Substitutions in a minibinder against an Alteromonas Arm DNA-binding domain-containing protein

The surface this binder covers is formed mainly by two helical stretches and an adjoining loop, rich in arginine and lysine, with an exposed valine among the polar side chains. It belongs to an Arm DNA-binding domain-containing protein from Alteromonas, and the 92-residue minibinder lies against it with its first and fourth helices. All structures and binding effects here are computed, and none is measured.

Target sequence: MAIKKKITNSSINALKPEDKRLNDTEVSGFHARISPKRRVTYFLYYRHNGRQQNVKLGTHPEITPAQARDAAKMASASIVQGVDPHENKKELKAQEKLARLTTLQAFIELEFEKWYIAKYPKTGERELKNLKVNFPTLLPMQLRDINASLLEKLRTEMFNQKRSNATINRRFTTLKSVLTRAVEWEVIPNHDLRKLKSLKEDNSRVRYLSFDEEARLK

Starting binder: SEEKLKEFIKLYQQLESLLDDFFAYGDKISKEEKQKIIEEMKKVAKEGSKRMKELVPKEKEIKKKHPEINFKLIVELFKFNLDDLKDIIKEN

In silico complex, binder last:
Amino acid sequence: MAIKKKITNSSINALKPEDKRLNDTEVSGFHARISPKRRVTYFLYYRHNGRQQNVKLGTHPEITPAQARDAAKMASASIVQGVDPHENKKELKAQEKLARLTTLQAFIELEFEKWYIAKYPKTGERELKNLKVNFPTLLPMQLRDINASLLEKLRTEMFNQKRSNATINRRFTTLKSVLTRAVEWEVIPNHDLRKLKSLKEDNSRVRYLSFDEEARLK
Amino acid sequence: SEEKLKEFIKLYQQLESLLDDFFAYGDKISKEEKQKIIEEMKKVAKEGSKRMKELVPKEKEIKKKHPEINFKLIVELFKFNLDDLKDIIKEN
């Protein structure tokens, strides 16, 4: 009988070649196999169209036990929805490519920059350099974690640092252009960026002038 | 040297703000107020350029001591701002 225990770094490190297999207690069908050479590979057993199938999730330590469990949960959810992970290898490879573009920096450098410079050849490169200087903490963040609440907080911080309204608006216009394109190119879900569109102020002309006068006087 | 870096970054930010104000409001203020902004930009640009010339030879030291500051990009952006100011002076 195979060992039944939560798959963790501890339980994987204790796994011996003679054990052959470790079955996870949290995710049904999720298991690890160990080879005679101590190579550990993560798998998910499932049933599809009456047949038992087994899909490889990854290899330790290239992925962690936690990452492997998350992959097993995602594959299990797909199976419930009628999608066979084994037959969707091409789609899974496409999803992995998209996941590599999940950070703001990666999206800008790999997809957005070429398009933006081609569209704005005189100013585009400069505007992207400005973005990198002005939003350094956003660059390593996943796009899905960049939301309207965070952006409103950053805007307030710039106001408190006495940046003029014109400067704040310019910095956020470029950032909004990047995030809008990320939605349009389906890199991130629509719902997060609909809140970003509301960052424009209804009476911005009036408040813009008033805000700038206060910032300059202080 | 650290004091000079802080001063340069402040001058860079001041010129950035003045240029952004000029581009946003320049056609909505008097000619006299426009010229006041231009003269302030000239003053900031002159002092900023002086600090930049002193700091650029020390770029490697600055990157080592202050990795959180993208000094190379700030210098490049300051130079773009100087070019914008040159164009504004020619047009006014």

On binder helix 1, Gln13 hydrogen-bonds to target Arg163, Glu16 forms salt bridges with Arg170 and Arg171, and Asp20 pairs with Arg170 while hydrogen-bonding to Thr167. Asp21 hydrogen-bonds to target Ser164, and Tyr25 rests against Tyr208. On helix 4, Leu73, Ile74 and Leu77 gather around target Val133, Glu76 pairs with Lys129, and Phe80, Asn81 and Asp84 meet Arg126. Throughout, residues numbered above 92 are the target's and the rest are the binder's. Each step starts from the best design so far, called the reference.

When introduced together into the starting binder, Ala24→Val and Tyr25→Leu are predicted to impair binding severely. Ala24 only grazes target Ala166 and Tyr208, while the Tyr25 ring lies against Tyr208. The variant cannot be placed reliably on the target, so its contacts are unknown. Losing the aromatic ring could matter, as could putting a β-branched valine into a helix. Neither substitution is kept.

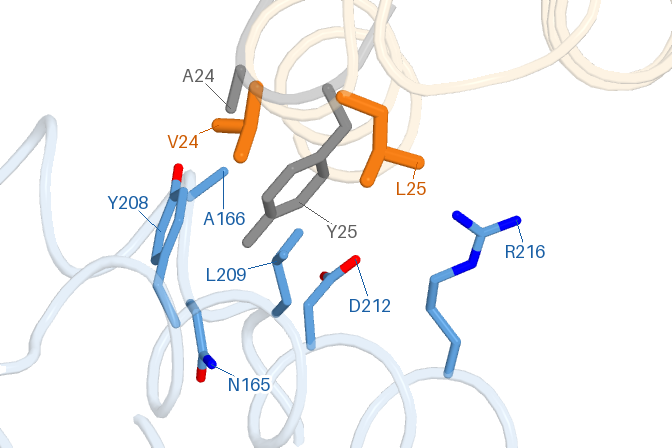
Ala24→Val and Tyr25→Leu laid onto the earlier pose near target Ala166 and Tyr208, with old side chains in gray, new ones in orange and target residues in blue. Throughout, dashed lines are the polar contacts of just the one model drawn; the description keeps to bonds found in a majority of the models.

The Tyr25→His and Asp84→Tyr substitutions greatly reduce predicted affinity. In the reference, Tyr25 contacts target Tyr208 and Asp84 forms a salt bridge with Arg126. No dependable complex emerges for the variant. Tyrosine cannot supply the negative charge, and histidine offers a smaller, more polar ring, so either could be responsible. The starting design remains the reference.

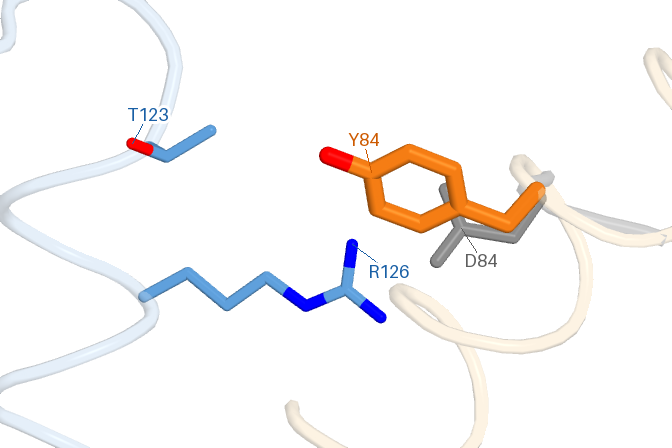
Asp84→Tyr overlaid on the earlier pose, beside target Thr123 and Arg126.

If Asp20→Gln and Ile37→Glu were made, binding would probably be badly compromised. Asp20 fits against target Ala166, Thr167 and Arg170, making both a hydrogen bond and a salt bridge, whereas Ile37 on helix 2 has no lasting target contact. The variant's position is uncertain. A longer, neutral glutamine would forfeit the charge pairing, though glutamate at 37 might also disturb the binder's own packing. Both are dropped.

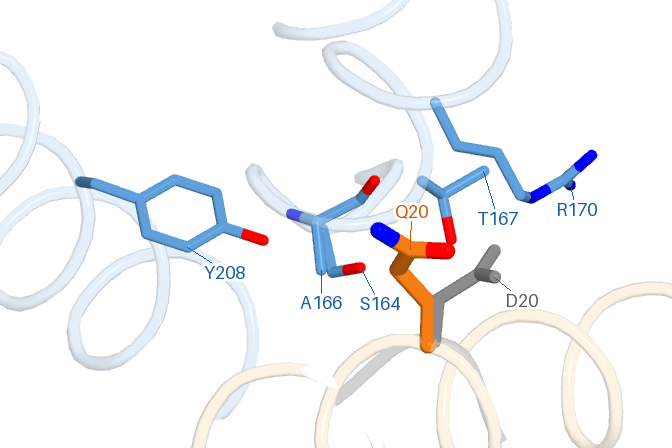
Asp20→Gln on the earlier pose, with target Ala166, Thr167 and Arg170.

Now, when it comes to Ile9→Val with Phe80→Asp, predicted binding gets better. Position 9 makes no steady target contact in either form, and Asp80 lies against target Arg126 as the phenylalanine does in the starting design. The binder shifts, so that Glu16 gains packing against Arg170 and Tyr25 loses its packing against Tyr208. A carboxylate plausibly suits this basic neighborhood, although the step does not separate the two substitutions. Both enter the new reference.

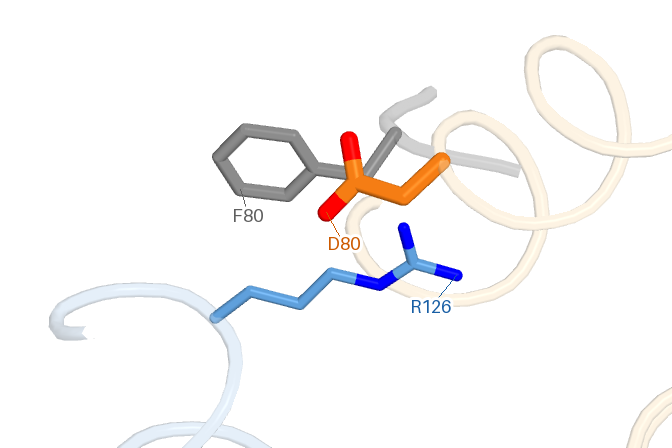
Phe80→Asp next to target Arg126.

As long as Asp21→Tyr and Ile74→Val are included, the binder is expected to underperform the reference by a wide margin. Asp21 normally hydrogen-bonds to target Ser164, and Ile74 touches Val133. With no trustworthy placement for the variant, one can only infer that tyrosine is too bulky for the polar site, or that the shorter valine covers Val133 less well. The reference stands.

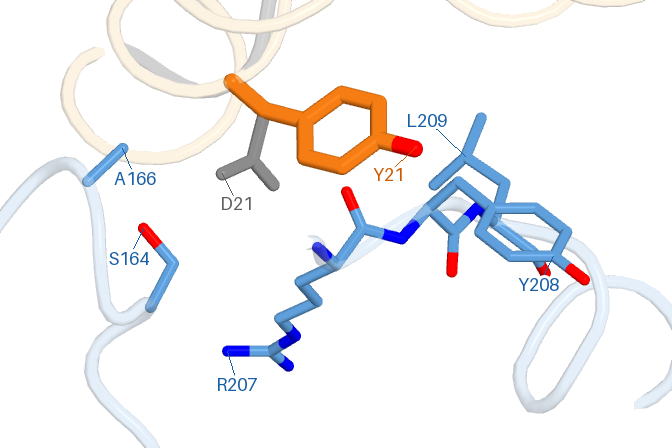
Asp21→Tyr superimposed on the earlier pose, near target Ser164, Ala166 and Tyr208.

One would expect the variant with Asp21→Glu and Leu73→Glu to bind much more weakly than the reference. Glu21 still touches target Ser164 but loses the hydrogen bond, suggesting that reach matters even when charge is conserved. Leu73 nestles against target Lys129, Lys132 and Val133, whereas Glu73 only brushes Val133 and pairs with neither lysine. Gln13 also loses its packing against Arg163. A new hydrogen bond from Asn70 to the Lys132 backbone apparently cannot compensate, and the pair is discarded.

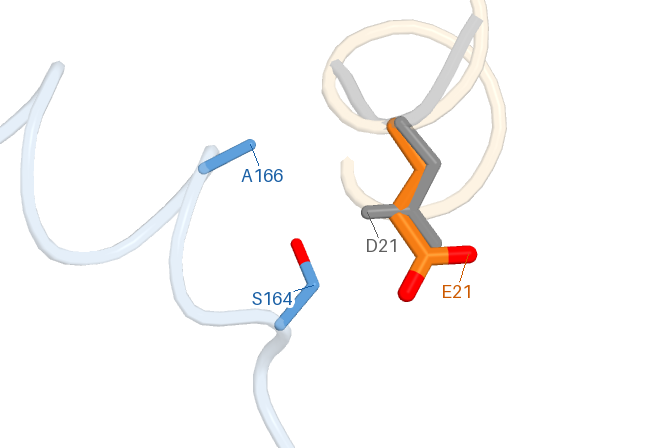
Asp21→Glu beside target Ser164 and Ala166.

When introduced into the reference, Tyr12→Phe and Lys36→Met sharply impair modelled binding. Tyr12 has only glancing contact with target Asn130 and Val133, Lys36 has no consistent target partner, and the variant has no well-defined bound position. These contacts do not explain so large a loss. Neither substitution goes forward.

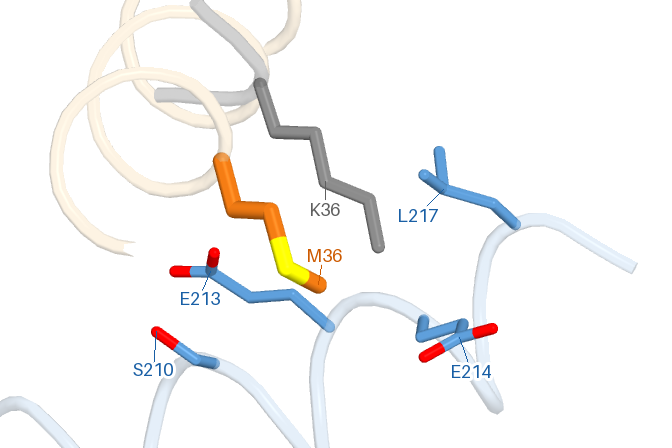
Lys36→Met with target Ser210, Glu213, Glu214 and Leu217.

The Lys10→Glu and Ile37→Met substitutions enhance predicted affinity. Lys10 has no steady partner on the target, but Glu10 forms a salt bridge with Arg163 in the target loop, and the binder's pose adjusts. Position 37 stays out of the interface. Reversing a positive charge near an arginine is the likelier explanation, though a contribution from methionine cannot be excluded. This variant becomes the reference.

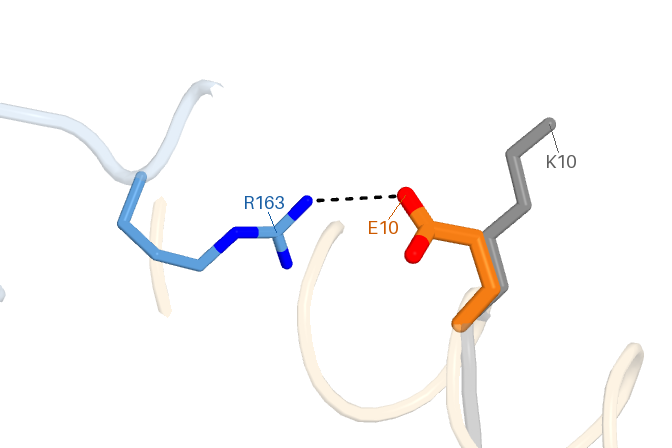
Lys10→Glu and target Arg163, with the earlier binder laid onto the variant's pose.

If Glu16→Ser and Asp84→Glu were made, binding would be expected to suffer heavily. Glu16 lies against target Thr167 and bridges to both Arg170 and Arg171, while the short, neutral serine hardly reaches Thr167. Glu84 preserves the salt bridge with Arg126, which points to position 16 as the probable cause. Elsewhere, Gln13 moves its hydrogen bond from Arg163 to Arg171, Ser17 bonds to Ser164 and Tyr12 settles against Val133, but Asp20 loses packing with Arg170 and Leu73 with Lys132. The reference is unchanged.

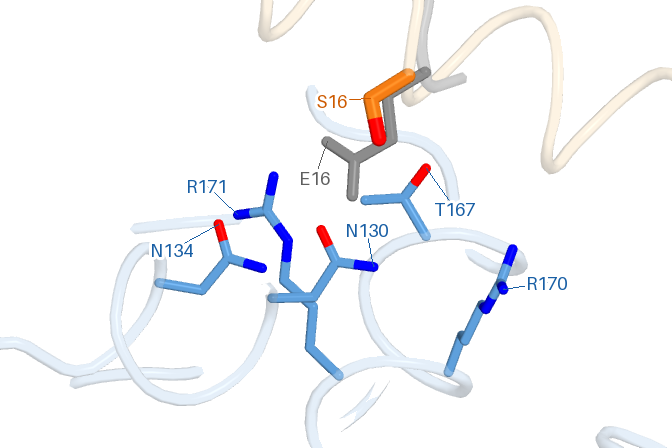
Glu16→Ser among target Thr167, Arg170 and Arg171.

With Asp21→Ser and Tyr25→Asn, computed binding gets far worse. Asp21 supplies the hydrogen bond to target Ser164, while Tyr25 by now only skims Arg207, Tyr208 and Leu209. The variant yields no convincing complex. Tyrosine, glutamate and serine at 21 have all appeared in poor variants, consistent with a need for aspartate's particular length and charge, though each comes with a second substitution. This pair is left behind.

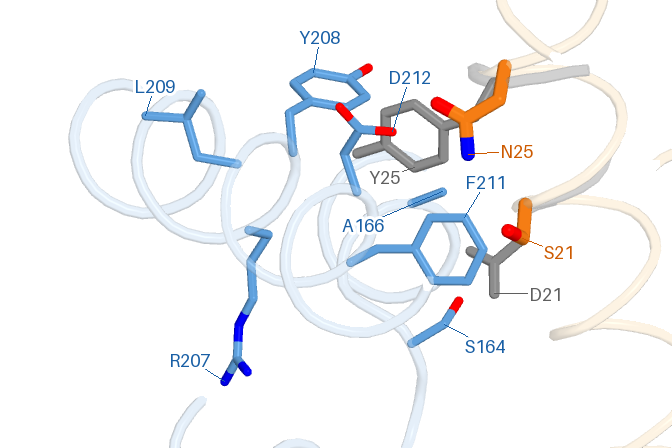
Asp21→Ser and Tyr25→Asn on the earlier pose, near target Ser164, Arg207, Tyr208 and Leu209.

As long as Glu10→Lys and Ser17→Asp are included together, the binder is predicted to track the reference closely. Restoring Lys10 removes its position's salt bridge with target Arg163. Meanwhile Asp17, replacing a serine that scarcely meets the target, sits against Arg163 and Ser164, forms its own salt bridge with Arg163, and hydrogen-bonds to Thr167 and the Ser164 backbone. The pose shifts, Glu16 also pairs with Arg163, and Gln13 loses its hydrogen bond there. Gains and losses may roughly cancel, and the variant is not adopted.

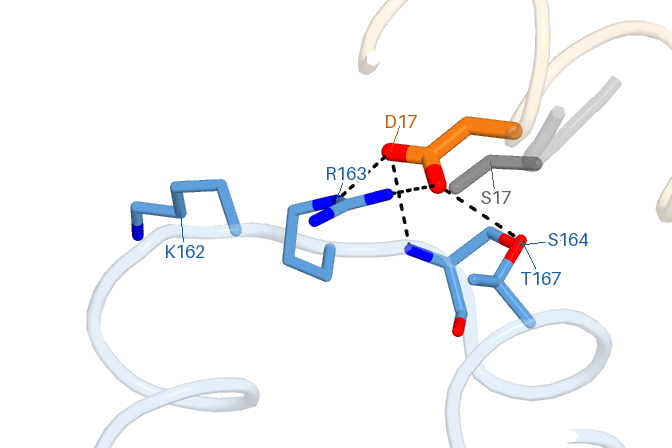
Ser17→Asp with target Lys162, Arg163, Ser164 and Thr167.

One would expect the Glu16→Lys and Tyr25→Leu variant to bind far less tightly than the reference. It cannot be positioned with confidence, but lysine would put a positive charge where Glu16 pairs with target Arg170 and Arg171. That fits the serine result in suggesting a need for an acid here. Leucine at 25, replacing a ring in light contact with the Tyr208 region, may add to the damage. Neither is retained.

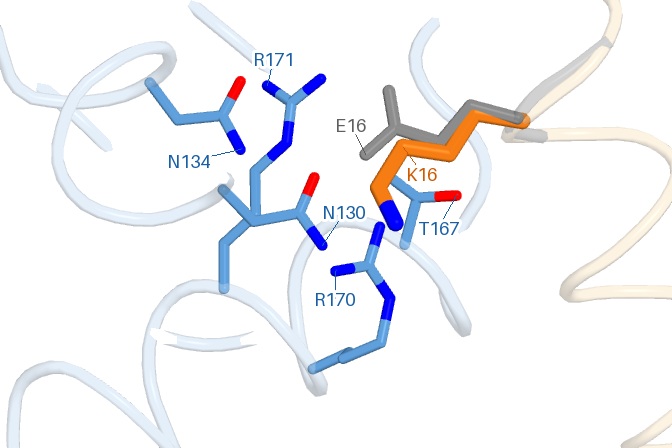
Glu16→Lys overlaid on the earlier pose, facing target Thr167, Arg170 and Arg171.

When introduced into this binder, Ile29→Leu and Glu33→Ala have essentially no effect on predicted binding. Neither Ile29, in a loop, nor Glu33, on helix 2, holds a target contact. Afterward Leu29 just grazes target Phe211 and Ala33 remains uninvolved, as one might expect of mild changes at the periphery. The reference stays as it is.

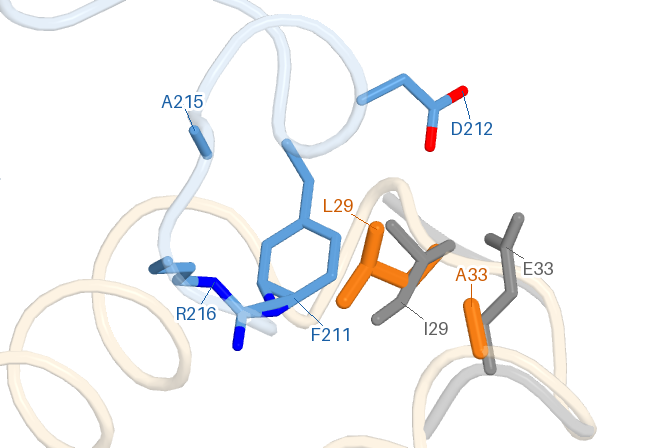
Ile29→Leu and Glu33→Ala with target Phe211, Asp212, Ala215 and Arg216.

The Ile29→Gly and Asp84→Trp substitutions strongly reduce computed affinity, leaving no reliable bound arrangement. Tryptophan, like tyrosine earlier, cannot reproduce the salt bridge from Asp84 to target Arg126. Glycine removes no steady target contact, but could loosen the binder's loop. Both are set aside.

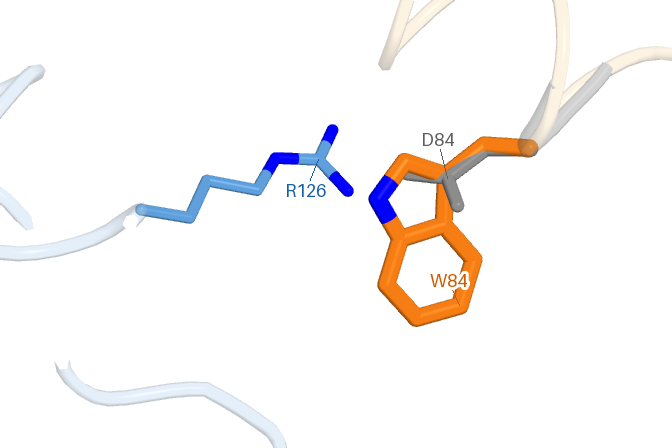
Asp84→Trp on the earlier pose, beside target Arg126.

If Ser17→Asp and Asn81→Ser were made, binding would be expected to improve. Asp17 again turns a marginal contact into a network, lying against the target loop with a salt bridge to Arg163 and hydrogen bonds to Thr167 and the Ser164 backbone. A short carboxylate is well suited to accepting such bonds where a loop runs into a helix. Ser81 gives up the hydrogen bond that Asn81 makes to target Arg126, while Gln13 gains one to Arg171. Unlike the earlier Asp17 variant, this one keeps Glu10, which suggests that the two acids are useful together, although Ser81 is never tested separately. Both substitutions join the reference.

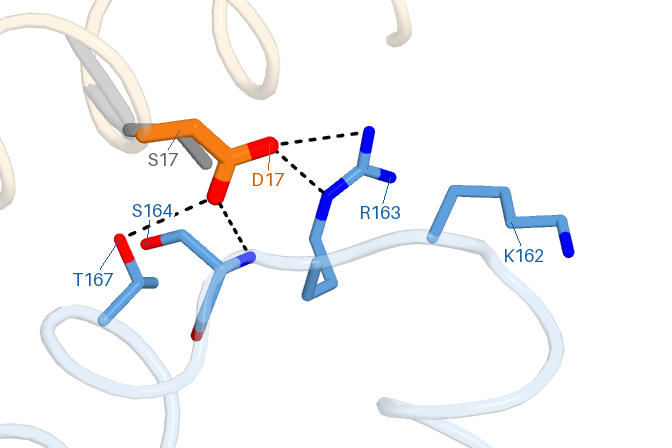
Ser17→Asp beside target Arg163, Ser164 and Thr167.

Now, when it comes to Tyr25→Ser with Leu73→Gln, modelled binding gets much worse, and the variant's placement is unresolved. Tyr25 no longer has a persistent target contact in the reference, but Leu73 still rests on Lys129, Lys132 and Val133. Polar glutamine, like glutamate, is probably a poor match for the valine and the hydrocarbon stems of the lysines. The pair is not carried forward.

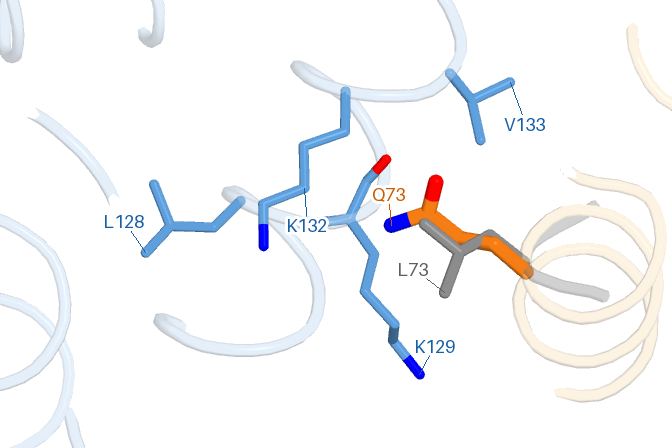
Leu73→Gln superimposed on the earlier pose, with target Lys129, Lys132 and Val133.

As long as Tyr25→Phe and Leu73→Phe are included, the binder is predicted to fall far short of the reference. Again there is no credible complex to inspect. Phenylalanine is hydrophobic, so if position 73 is responsible, the patch around target Val133 must select for shape as well. Alternatively, Tyr25 may have a role that target contacts do not reveal. The reference is kept.

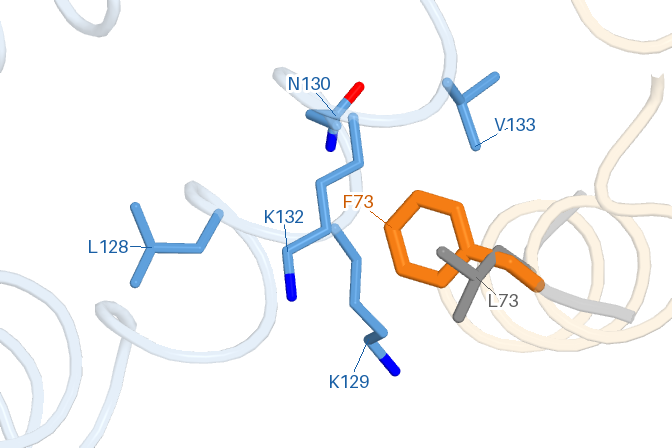
Leu73→Phe laid onto the earlier pose, near target Lys129, Asn130, Lys132 and Val133.

The best design overall carries Ile9→Val, Lys10→Glu, Ser17→Asp, Ile37→Met, Phe80→Asp and Asn81→Ser. It is predicted to bind far better than the start, with a confidently modelled interface. In that complex Asp80 forms salt bridges with target Arg126 and Lys129, Tyr12 rests against Val133, and Glu16 keeps its salt bridge to Arg170.

Final binder: SEEKLKEFVELYQQLEDLLDDFFAYGDKISKEEKQKMIEEMKKVAKEGSKRMKELVPKEKEIKKKHPEINFKLIVELFKDSLDDLKDIIKEN

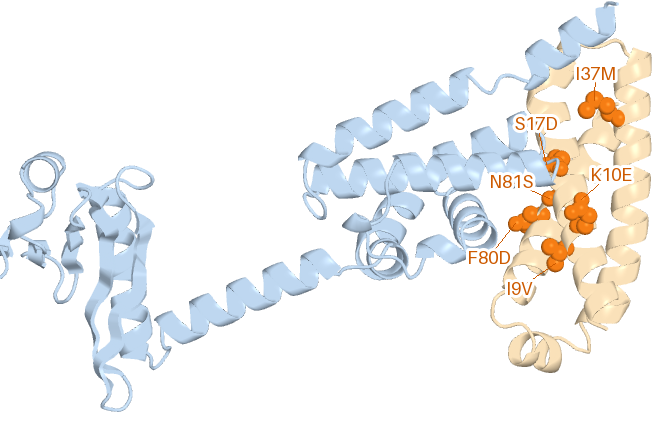
The whole final complex, with the target in pale blue, the binder in pale orange and side chains that differ from the start as orange spheres.

Against this target, the predictions favor two acidic helix faces around a compact hydrophobic contact. On helix 1, that means Glu10 and Asp17 for target Arg163, Glu16 and Asp20 for Arg170, and short aspartates at 17, 20 and 21 to hydrogen-bond with Ser164 and Thr167, supported by polar Gln13 between Arg163 and Arg171. On helix 4, they favor aliphatic Leu73, Ile74 and Leu77 over target Val133, with acids at 76, 80 and 84 for Lys129 and Arg126.

They disfavor removing or reversing the charge at 16 or 20, replacing Asp21, putting aromatic bulk at 84, and exchanging Leu73 for a charged, polar or aromatic side chain. Tyr12 and Tyr25 are also safest left alone, since every variant that replaces either is predicted to bind much more weakly, even when the tyrosine has little target contact. Because all substitutions come in pairs, these preferences for individual positions remain inferences.